Engineer: The target is the Anaerobranca cell fate regulator YlbF, of the YheA/YmcA/DUF963 family: MNIYDKAYELAKSLKELPEYKEYQRLAEIIKKDSNTLEILLDFRKKNYEIQKMQLAGKTVDPKKIEEGKKLYEIIKLNKYANDFLAMEYRLGKIILDLQRILGESIKMEFPVEDITH

The starting antibody Fv, numbered sequentially along each chain, is: VH: EVQLQESGPSLVKPSQTLSLTCSVTGDTRNIYYWSWIRKFPGNKLEYMGYIYYTGTTGYHPSLKSRISITRDTSKNQYYLQLNSVTTEDTATYYCASGYSKVWGAGTTVTVSS VL: DIVLTQSPATLSVTPGDSVSLSCRASQSVNPFLHWYQQKSHESPRLLIKYASILESGIPSRFSGSGSGTDFTLSINSVETEDFGMYFCQQVYQNPRTFGGGTKLEIK

This is the structural model for those sequences.
Amino acid sequence: MNIYDKAYELAKSLKELPEYKEYQRLAEIIKKDSNTLEILLDFRKKNYEIQKMQLAGKTVDPKKIEEGKKLYEIIKLNKYANDFLAMEYRLGKIILDLQRILGESIKMEFPVEDITH
Amino acid sequence: EVQLQESGPSLVKPSQTLSLTCSVTGDTRNIYYWSWIRKFPGNKLEYMGYIYYTGTTGYHPSLKSRISITRDTSKNQYYLQLNSVTTEDTATYYCASGYSKVWGAGTTVTVSS
Amino acid sequence: DIVLTQSPATLSVTPGDSVSLSCRASQSVNPFLHWYQQKSHESPRLLIKYASILESGIPSRFSGSGSGTDFTLSINSVETEDFGMYFCQQVYQNPRTFGGGTKLEIK
């Protein structure tokens, strides 16, 4: 079995995770509830704006940070939105763990840019 | 940026079907549903309904028997159909992205004999 | 349906005045209320979401607050560009509903 066959087996196992199944179940509920979807989208958009400014080295306006905190508190009022974000966070941690395992299996060296010919 | 423009007839006779088109241009990648809203004479606003990117719809209960919201994703067009109109359906009709963050310019429809 | 009652129906002010517009809901919707502005010959524009969160690009002279069924849009030092209609909208439950509007006009 080659490495890509094993990768597809891993992908299949990821789809069977309780966290992924719950994430997908919550997604189907949210697709039928535009009010819940709006809260999630507003929260994600605000976080993206803040993250973009931080990555650009800019000082984030404290009012934007406070707005993000308010949106997060609104998320906590909506059980489906809150549970959805919780599952998304847990899946993210699982993906990071898999990336770490793969990275530790192959030593990361500075690429050899030239082939001596 | 996304831009919306409503089009359709400005005059419809009572008992006929009102059909409007929302044409969308620009970047729609972060927009998951589209709404129709109308403003009556006297500045009353009514949220008529929405359609998700999946095709799922939700309608105002008072309109549910007469309204249909559909789409053509290949054309980036969203359609409103309102059956059996009366003079009470005279309004300016808007389409909007998501929870009405970006609105079209609106199109005025008069229902009159 | 959740009924939103806006008052006053018309508010006449001089530029530079500070004003408050009221929206009362027939049941508790806090914080699930938005505010829109519509100037003459323009489409509605979102100002405030979730009672108190300013939409990006909206001047900071606009602010919102709410408690249970009572919501307020405040404009600190009205500018000539602020005249027009103001609508509240609840997003607590379907169908989403709007208030009847407040017209802000020059005295």

Analyst: All structures and binding outcomes here are computed, and none has experimental support.

Engineer: Is predicted binding better after light R96N, or not?

Analyst: Better, yes, and it becomes the current lead. In CDR-L3, arginine hydrogen-bonds to the target's S34 and N35 and forms a salt bridge with its E38. Asparagine keeps only the N35 bond, and light Y50 stops packing against target D42. Those losses don't explain the gain.

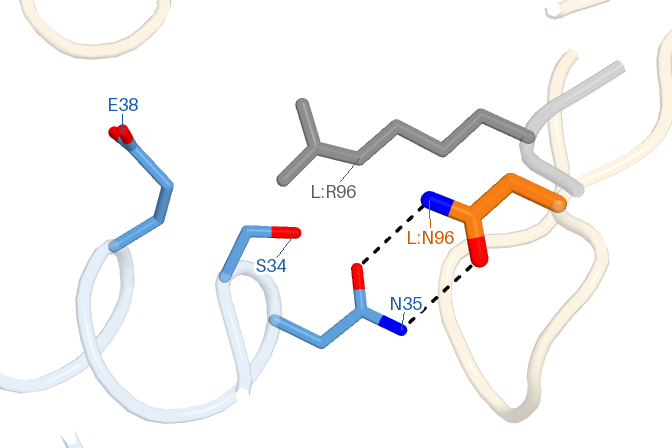
Light R96N near target S34, N35 and E38, with the old side chain gray, the new one orange and target residues blue. Dashes in these pictures mark polar contacts in a single prediction; the discussion ignores those that don't recur across predictions.

Engineer: Are heavy Y50K, heavy Y52R and light Y50N together likely to harm binding?

Analyst: Yes, likely very harmful: no reliable pose emerges. The heavy tyrosines, in CDR-H2, bond to the target backbone at K31, K32 and S34, while light Y50, in CDR-L2, rests on target I39, L71 and I74. Losing the rings and adding positive charge beside lysines could both hurt.

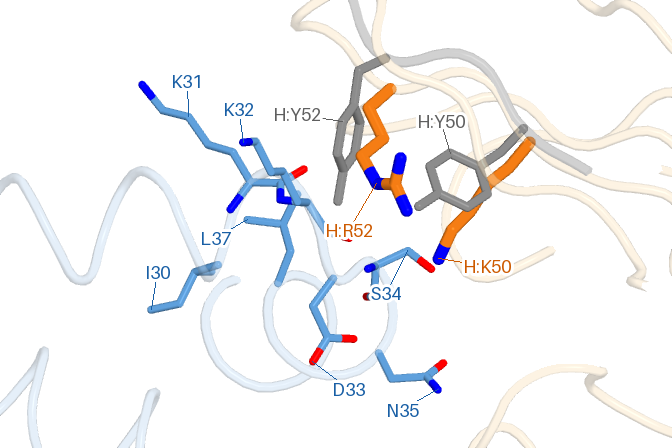
Heavy Y52R and Y50K, laid onto the earlier pose, near target K31, K32, S34 and L37.

Engineer: If light L54H were the only difference from the current lead, would predicted binding stay the same?

Analyst: Yes, about the same, so it isn't kept. This CDR-L2 leucine grazes target E67, whereas histidine leans on target K63, and light Y50 regains its D42 packing. The position seems peripheral.

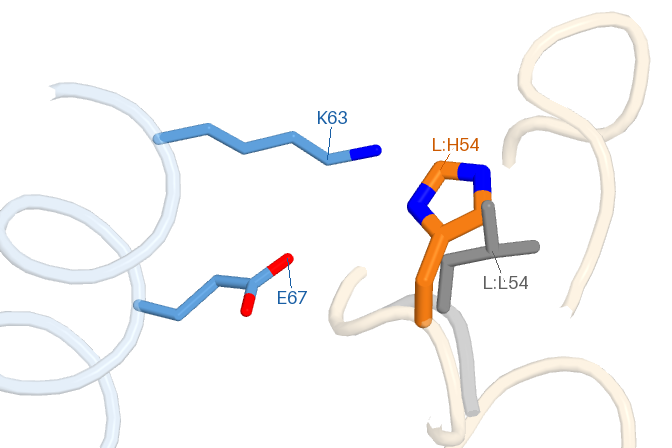
Light L54H near target K63 and E67.

Engineer: Would heavy Y52R with light S52T be expected to raise or lower binding?

Analyst: Lower it, most likely. Arginine still bonds to the target backbone, but trades the ring's packing on K31 and L37 for K32. Light P31 and F32 also lose target L77. Serine and threonine both just brush target K70, so I suspect the arginine.

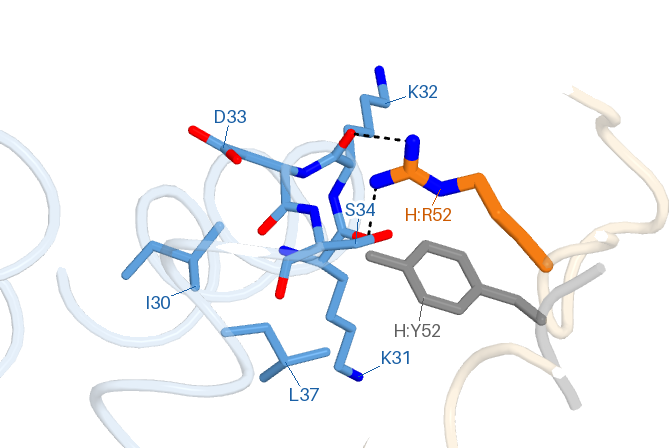
Heavy Y52R near target K31, K32, S34 and L37.

Engineer: Do light Y50R, N94D and N96D make the binder stick better in the model?

Analyst: No, far worse, with no dependable pose. Light Y50's hydrophobic patch gets a charged partner, while the CDR-L3 asparagines beside target N35 turn acidic, near target D33 and E38. Either mismatch could contribute.

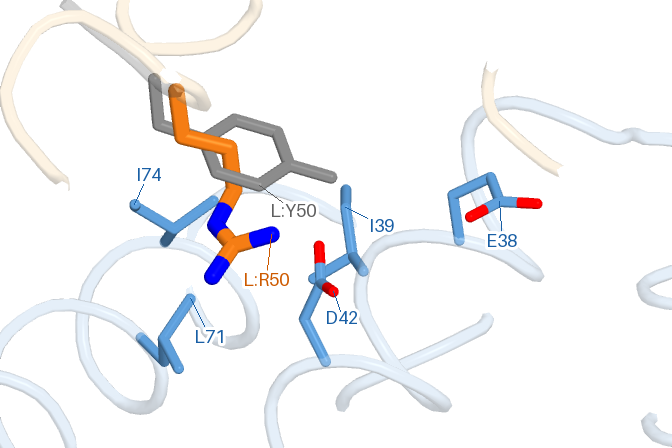
Light Y50R, laid onto the earlier pose, near target I39, D42, L71 and I74.

Engineer: Is computed binding better after heavy Y33F and light N96L?

Analyst: No, it's much worse, and the model can't place the binder confidently. Heavy Y33, in CDR-H1, hydrogen-bonds to target E38, and light N96 to target N35. Neither replacement side chain can do that, but the pair doesn't reveal which loss matters.

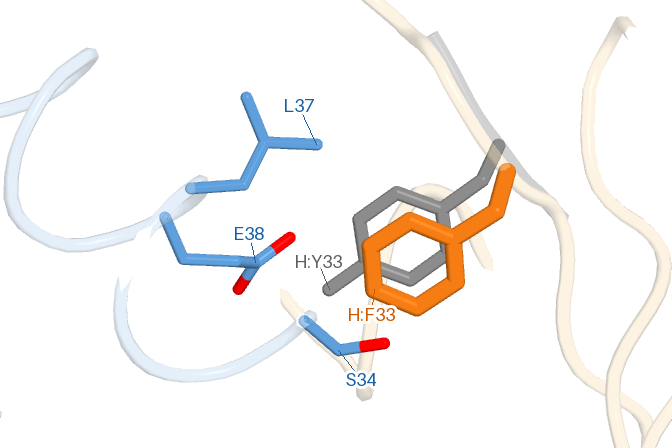
Heavy Y33F near target S34, L37 and E38.

Engineer: Are heavy Y99H, light F32L and light N96Y likely to be harmful?

Analyst: Yes, likely severely. In CDR-H3, histidine lies against target E38 but loses tyrosine's backbone bond to it and the packing on L41. In CDR-L1, leucine only skims target I39 and I74, where phenylalanine covers both plus L77. Light Y96 touches target N35 without bonding. A new bond from light S52 to target K70 apparently can't compensate.

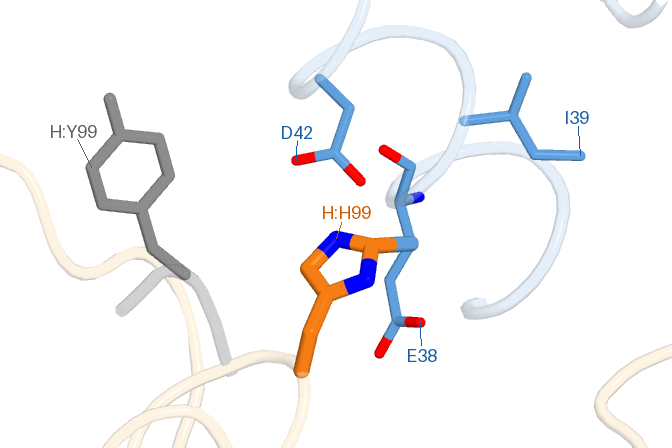
Heavy Y99H, with the old binder laid onto the new pose, near target E38, I39 and D42.

Engineer: With only heavy K101G, would modelled binding remain the same?

Analyst: Yes, roughly, and the current lead stays. Glycine gives up this CDR-H3 lysine's contact with target E38, but light K49 gains a salt bridge to that glutamate, perhaps standing in.

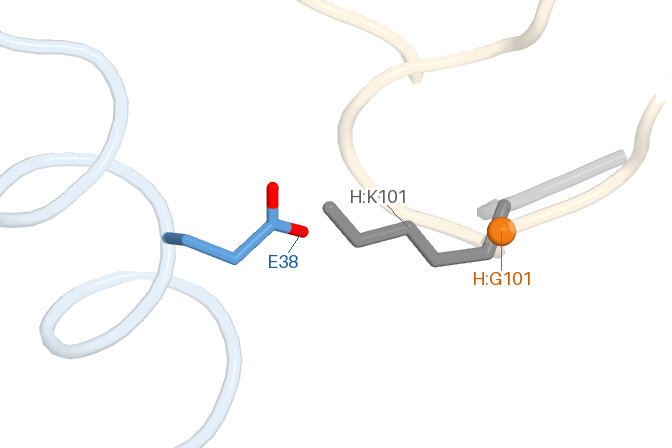
Heavy K101G near target E38.

Engineer: Should we expect heavy Y52K to raise or lower binding?

Analyst: Lower it, most likely. Tyrosine packs against target K31 and L37 and bonds to the backbone of K31 and S34; lysine merely brushes K32 and S34. The light chain also loses its L77 packing and light N96's bond to N35. As with arginine, a flexible cation seems a poor substitute for the ring beside target lysines.

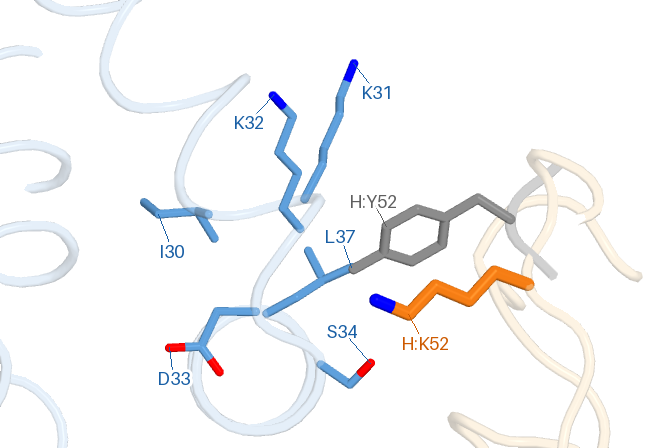
Heavy Y52K near target K31, K32, S34 and L37.

Engineer: Does light P31N improve the predicted grip?

Analyst: No, it worsens it. This CDR-L1 proline sits against target I74 and L77, which asparagine hardly reaches, and neighboring light F32 loses target I39. Proline probably supplies both a nonpolar surface and a firm loop shape.

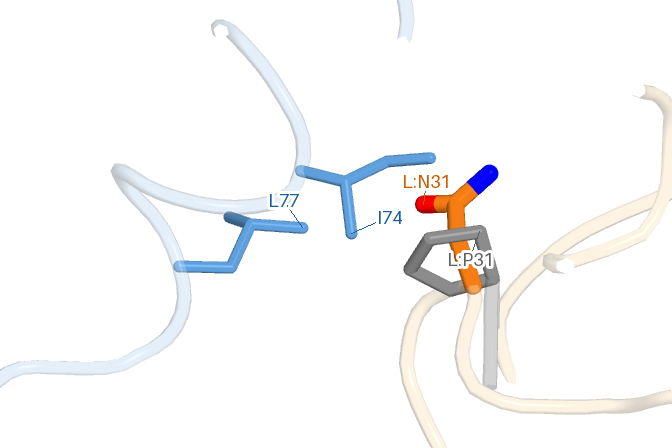
Light P31N near target I74 and L77.

Engineer: Is predicted binding better after heavy T56D and Y99S, or not?

Analyst: Better, and both join the current lead. In CDR-H2, threonine has no lasting contact, while aspartate comes just within reach of target K32, possibly adding electrostatic attraction. Serine only grazes target E38 and L41, so the tyrosine's hold there appears dispensable. Neither change can be credited alone.

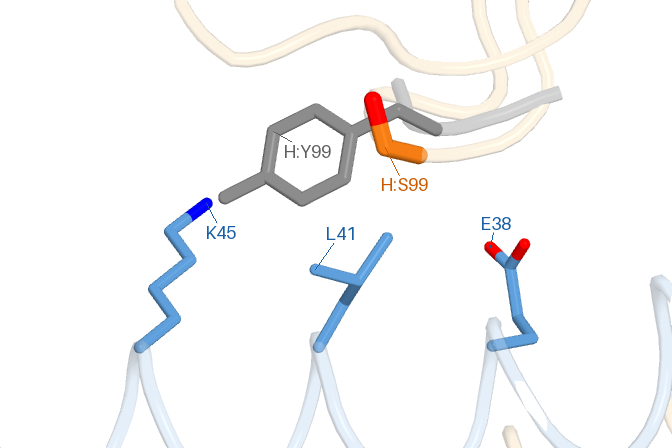
Heavy Y99S near target E38, L41 and K45.

Engineer: Are heavy Y33F, light N30Q and light E55M likely to hurt binding?

Analyst: No, they likely help, and all are carried forward. Phenylalanine drops the hydrogen bond to target E38 and shifts its packing from S34, L37 and E38 to E38 and L41. Light Q30 brushes target L77, light P31 loses I74, and light 55 makes no stable contact either way. The source of the gain is unclear. Tolerance of heavy F33 casts suspicion on light N96L in the earlier round, though the background differs.

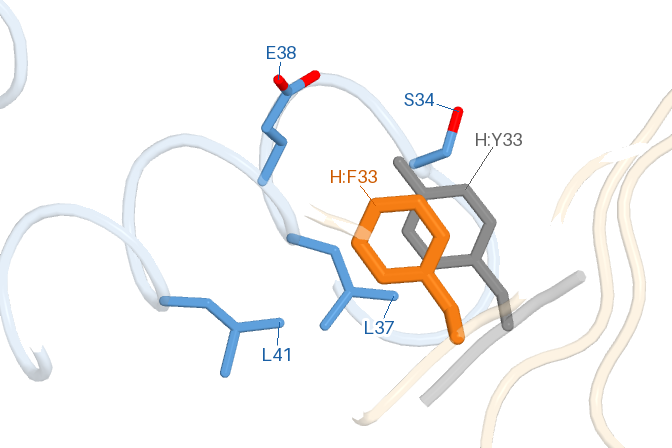
Heavy Y33F near target S34, L37, E38 and L41.

Engineer: If light F32Y and V91T were the only differences, would computed binding hold steady?

Analyst: No, it would decrease. Tyrosine keeps target I39 and I74 but loses L77, while threonine preserves valine's backbone bond to target N35. Heavy-chain contacts also rearrange. The added hydroxyl at light 32 may suit that hydrophobic patch poorly, but it isn't isolated.

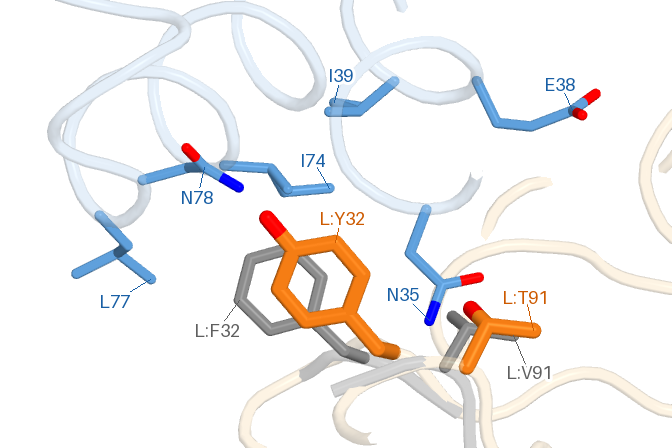
Light F32Y and V91T near target N35, I39, I74 and L77.

Engineer: Would heavy Y50W with heavy K101R be expected to raise or lower binding?

Analyst: Neither, most likely, so they aren't kept. Tryptophan exchanges tyrosine's bonds to the target's K31–D33 backbone for packing on K32 and stays against S34. Arginine retains the salt bridge lysine now makes with target E38. Both look like even trades.

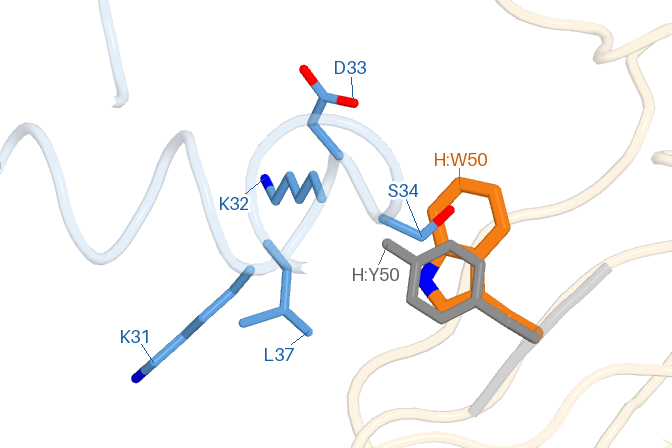
Heavy Y50W near target K31, K32, D33 and S34.

Engineer: Does light Y50N alone make the modelled binder stick better?

Analyst: No, far worse. Tyrosine packs against target I39, D42, L71 and I74, and hydrogen-bonds to D42 and the I39 backbone. Asparagine keeps only I74, and light I53 loses target E67. The ring and hydroxyl seem to form an anchor, whose loss could also explain both earlier rounds that replace it.

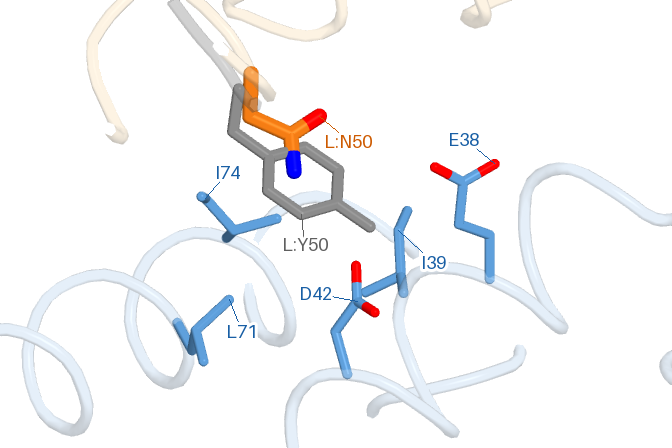
Light Y50N near target I39, D42, L71 and I74.

Engineer: Is predicted binding better after heavy G98L, light I53L and light N96R?

Analyst: Not better; about unchanged, and none is kept. Heavy L98 grazes target E38, which glycine doesn't. Light L53 keeps target E67 and L71 but loses K70. Light R96 bonds to target S34 and N35 and bridges to E38, as heavy F33 and K101 lose that glutamate. The arginine may simply displace other partners.

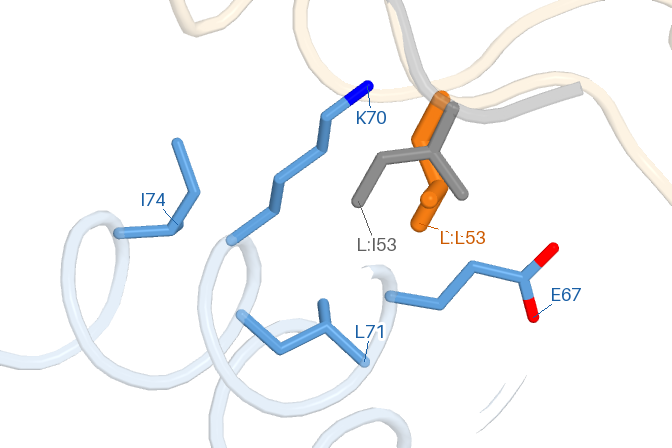
Light I53L near target E67, K70, L71 and I74.

Engineer: Which design is best overall?

Analyst: The one with heavy Y33F, T56D and Y99S and light N30Q, E55M and R96N. It is predicted to bind far better than the start, with a confident interface: VH: EVQLQESGPSLVKPSQTLSLTCSVTGDTRNIYFWSWIRKFPGNKLEYMGYIYYTGDTGYHPSLKSRISITRDTSKNQYYLQLNSVTTEDTATYYCASGSSKVWGAGTTVTVSS VL: DIVLTQSPATLSVTPGDSVSLSCRASQSVQPFLHWYQQKSHESPRLLIKYASILMSGIPSRFSGSGSGTDFTLSINSVETEDFGMYFCQQVYQNPNTFGGGTKLEIK

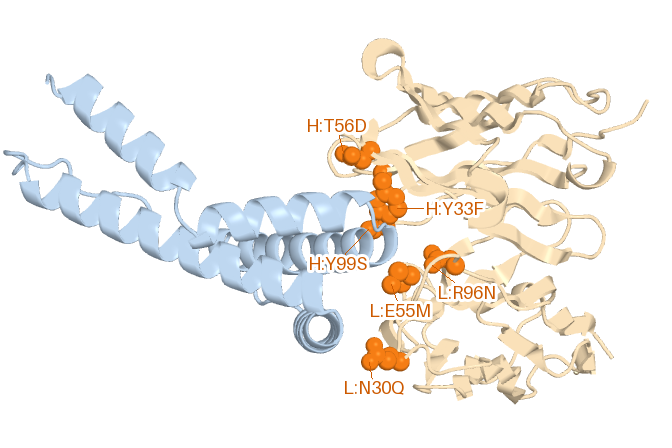
The final complex, with the target pale blue, the binder pale orange and side chains differing from the start as orange spheres.

Engineer: What does this target want from a binder?

Analyst: The predictions favor covering its hydrophobic I39, L71, I74 and L77 with tyrosine at light 50, proline at light 31 and phenylalanine at light 32. Around target K31 to L37, they favor aromatics at heavy 50 and 52, and possibly an acid at heavy 56. Target N35 suits a hydrogen-bonding partner at light 96, preferably asparagine. Target E38 and D42 pair with light K49 and nearby polar groups, while heavy 33 accepts phenylalanine and heavy 99 can be small.

They disfavor cations at heavy 52, shrinking light Y50 and replacing light P31 with asparagine. Less certainly, since these come with other changes, avoid leucine or tyrosine at light 32 and acidic or bulky nonpolar residues at light 96.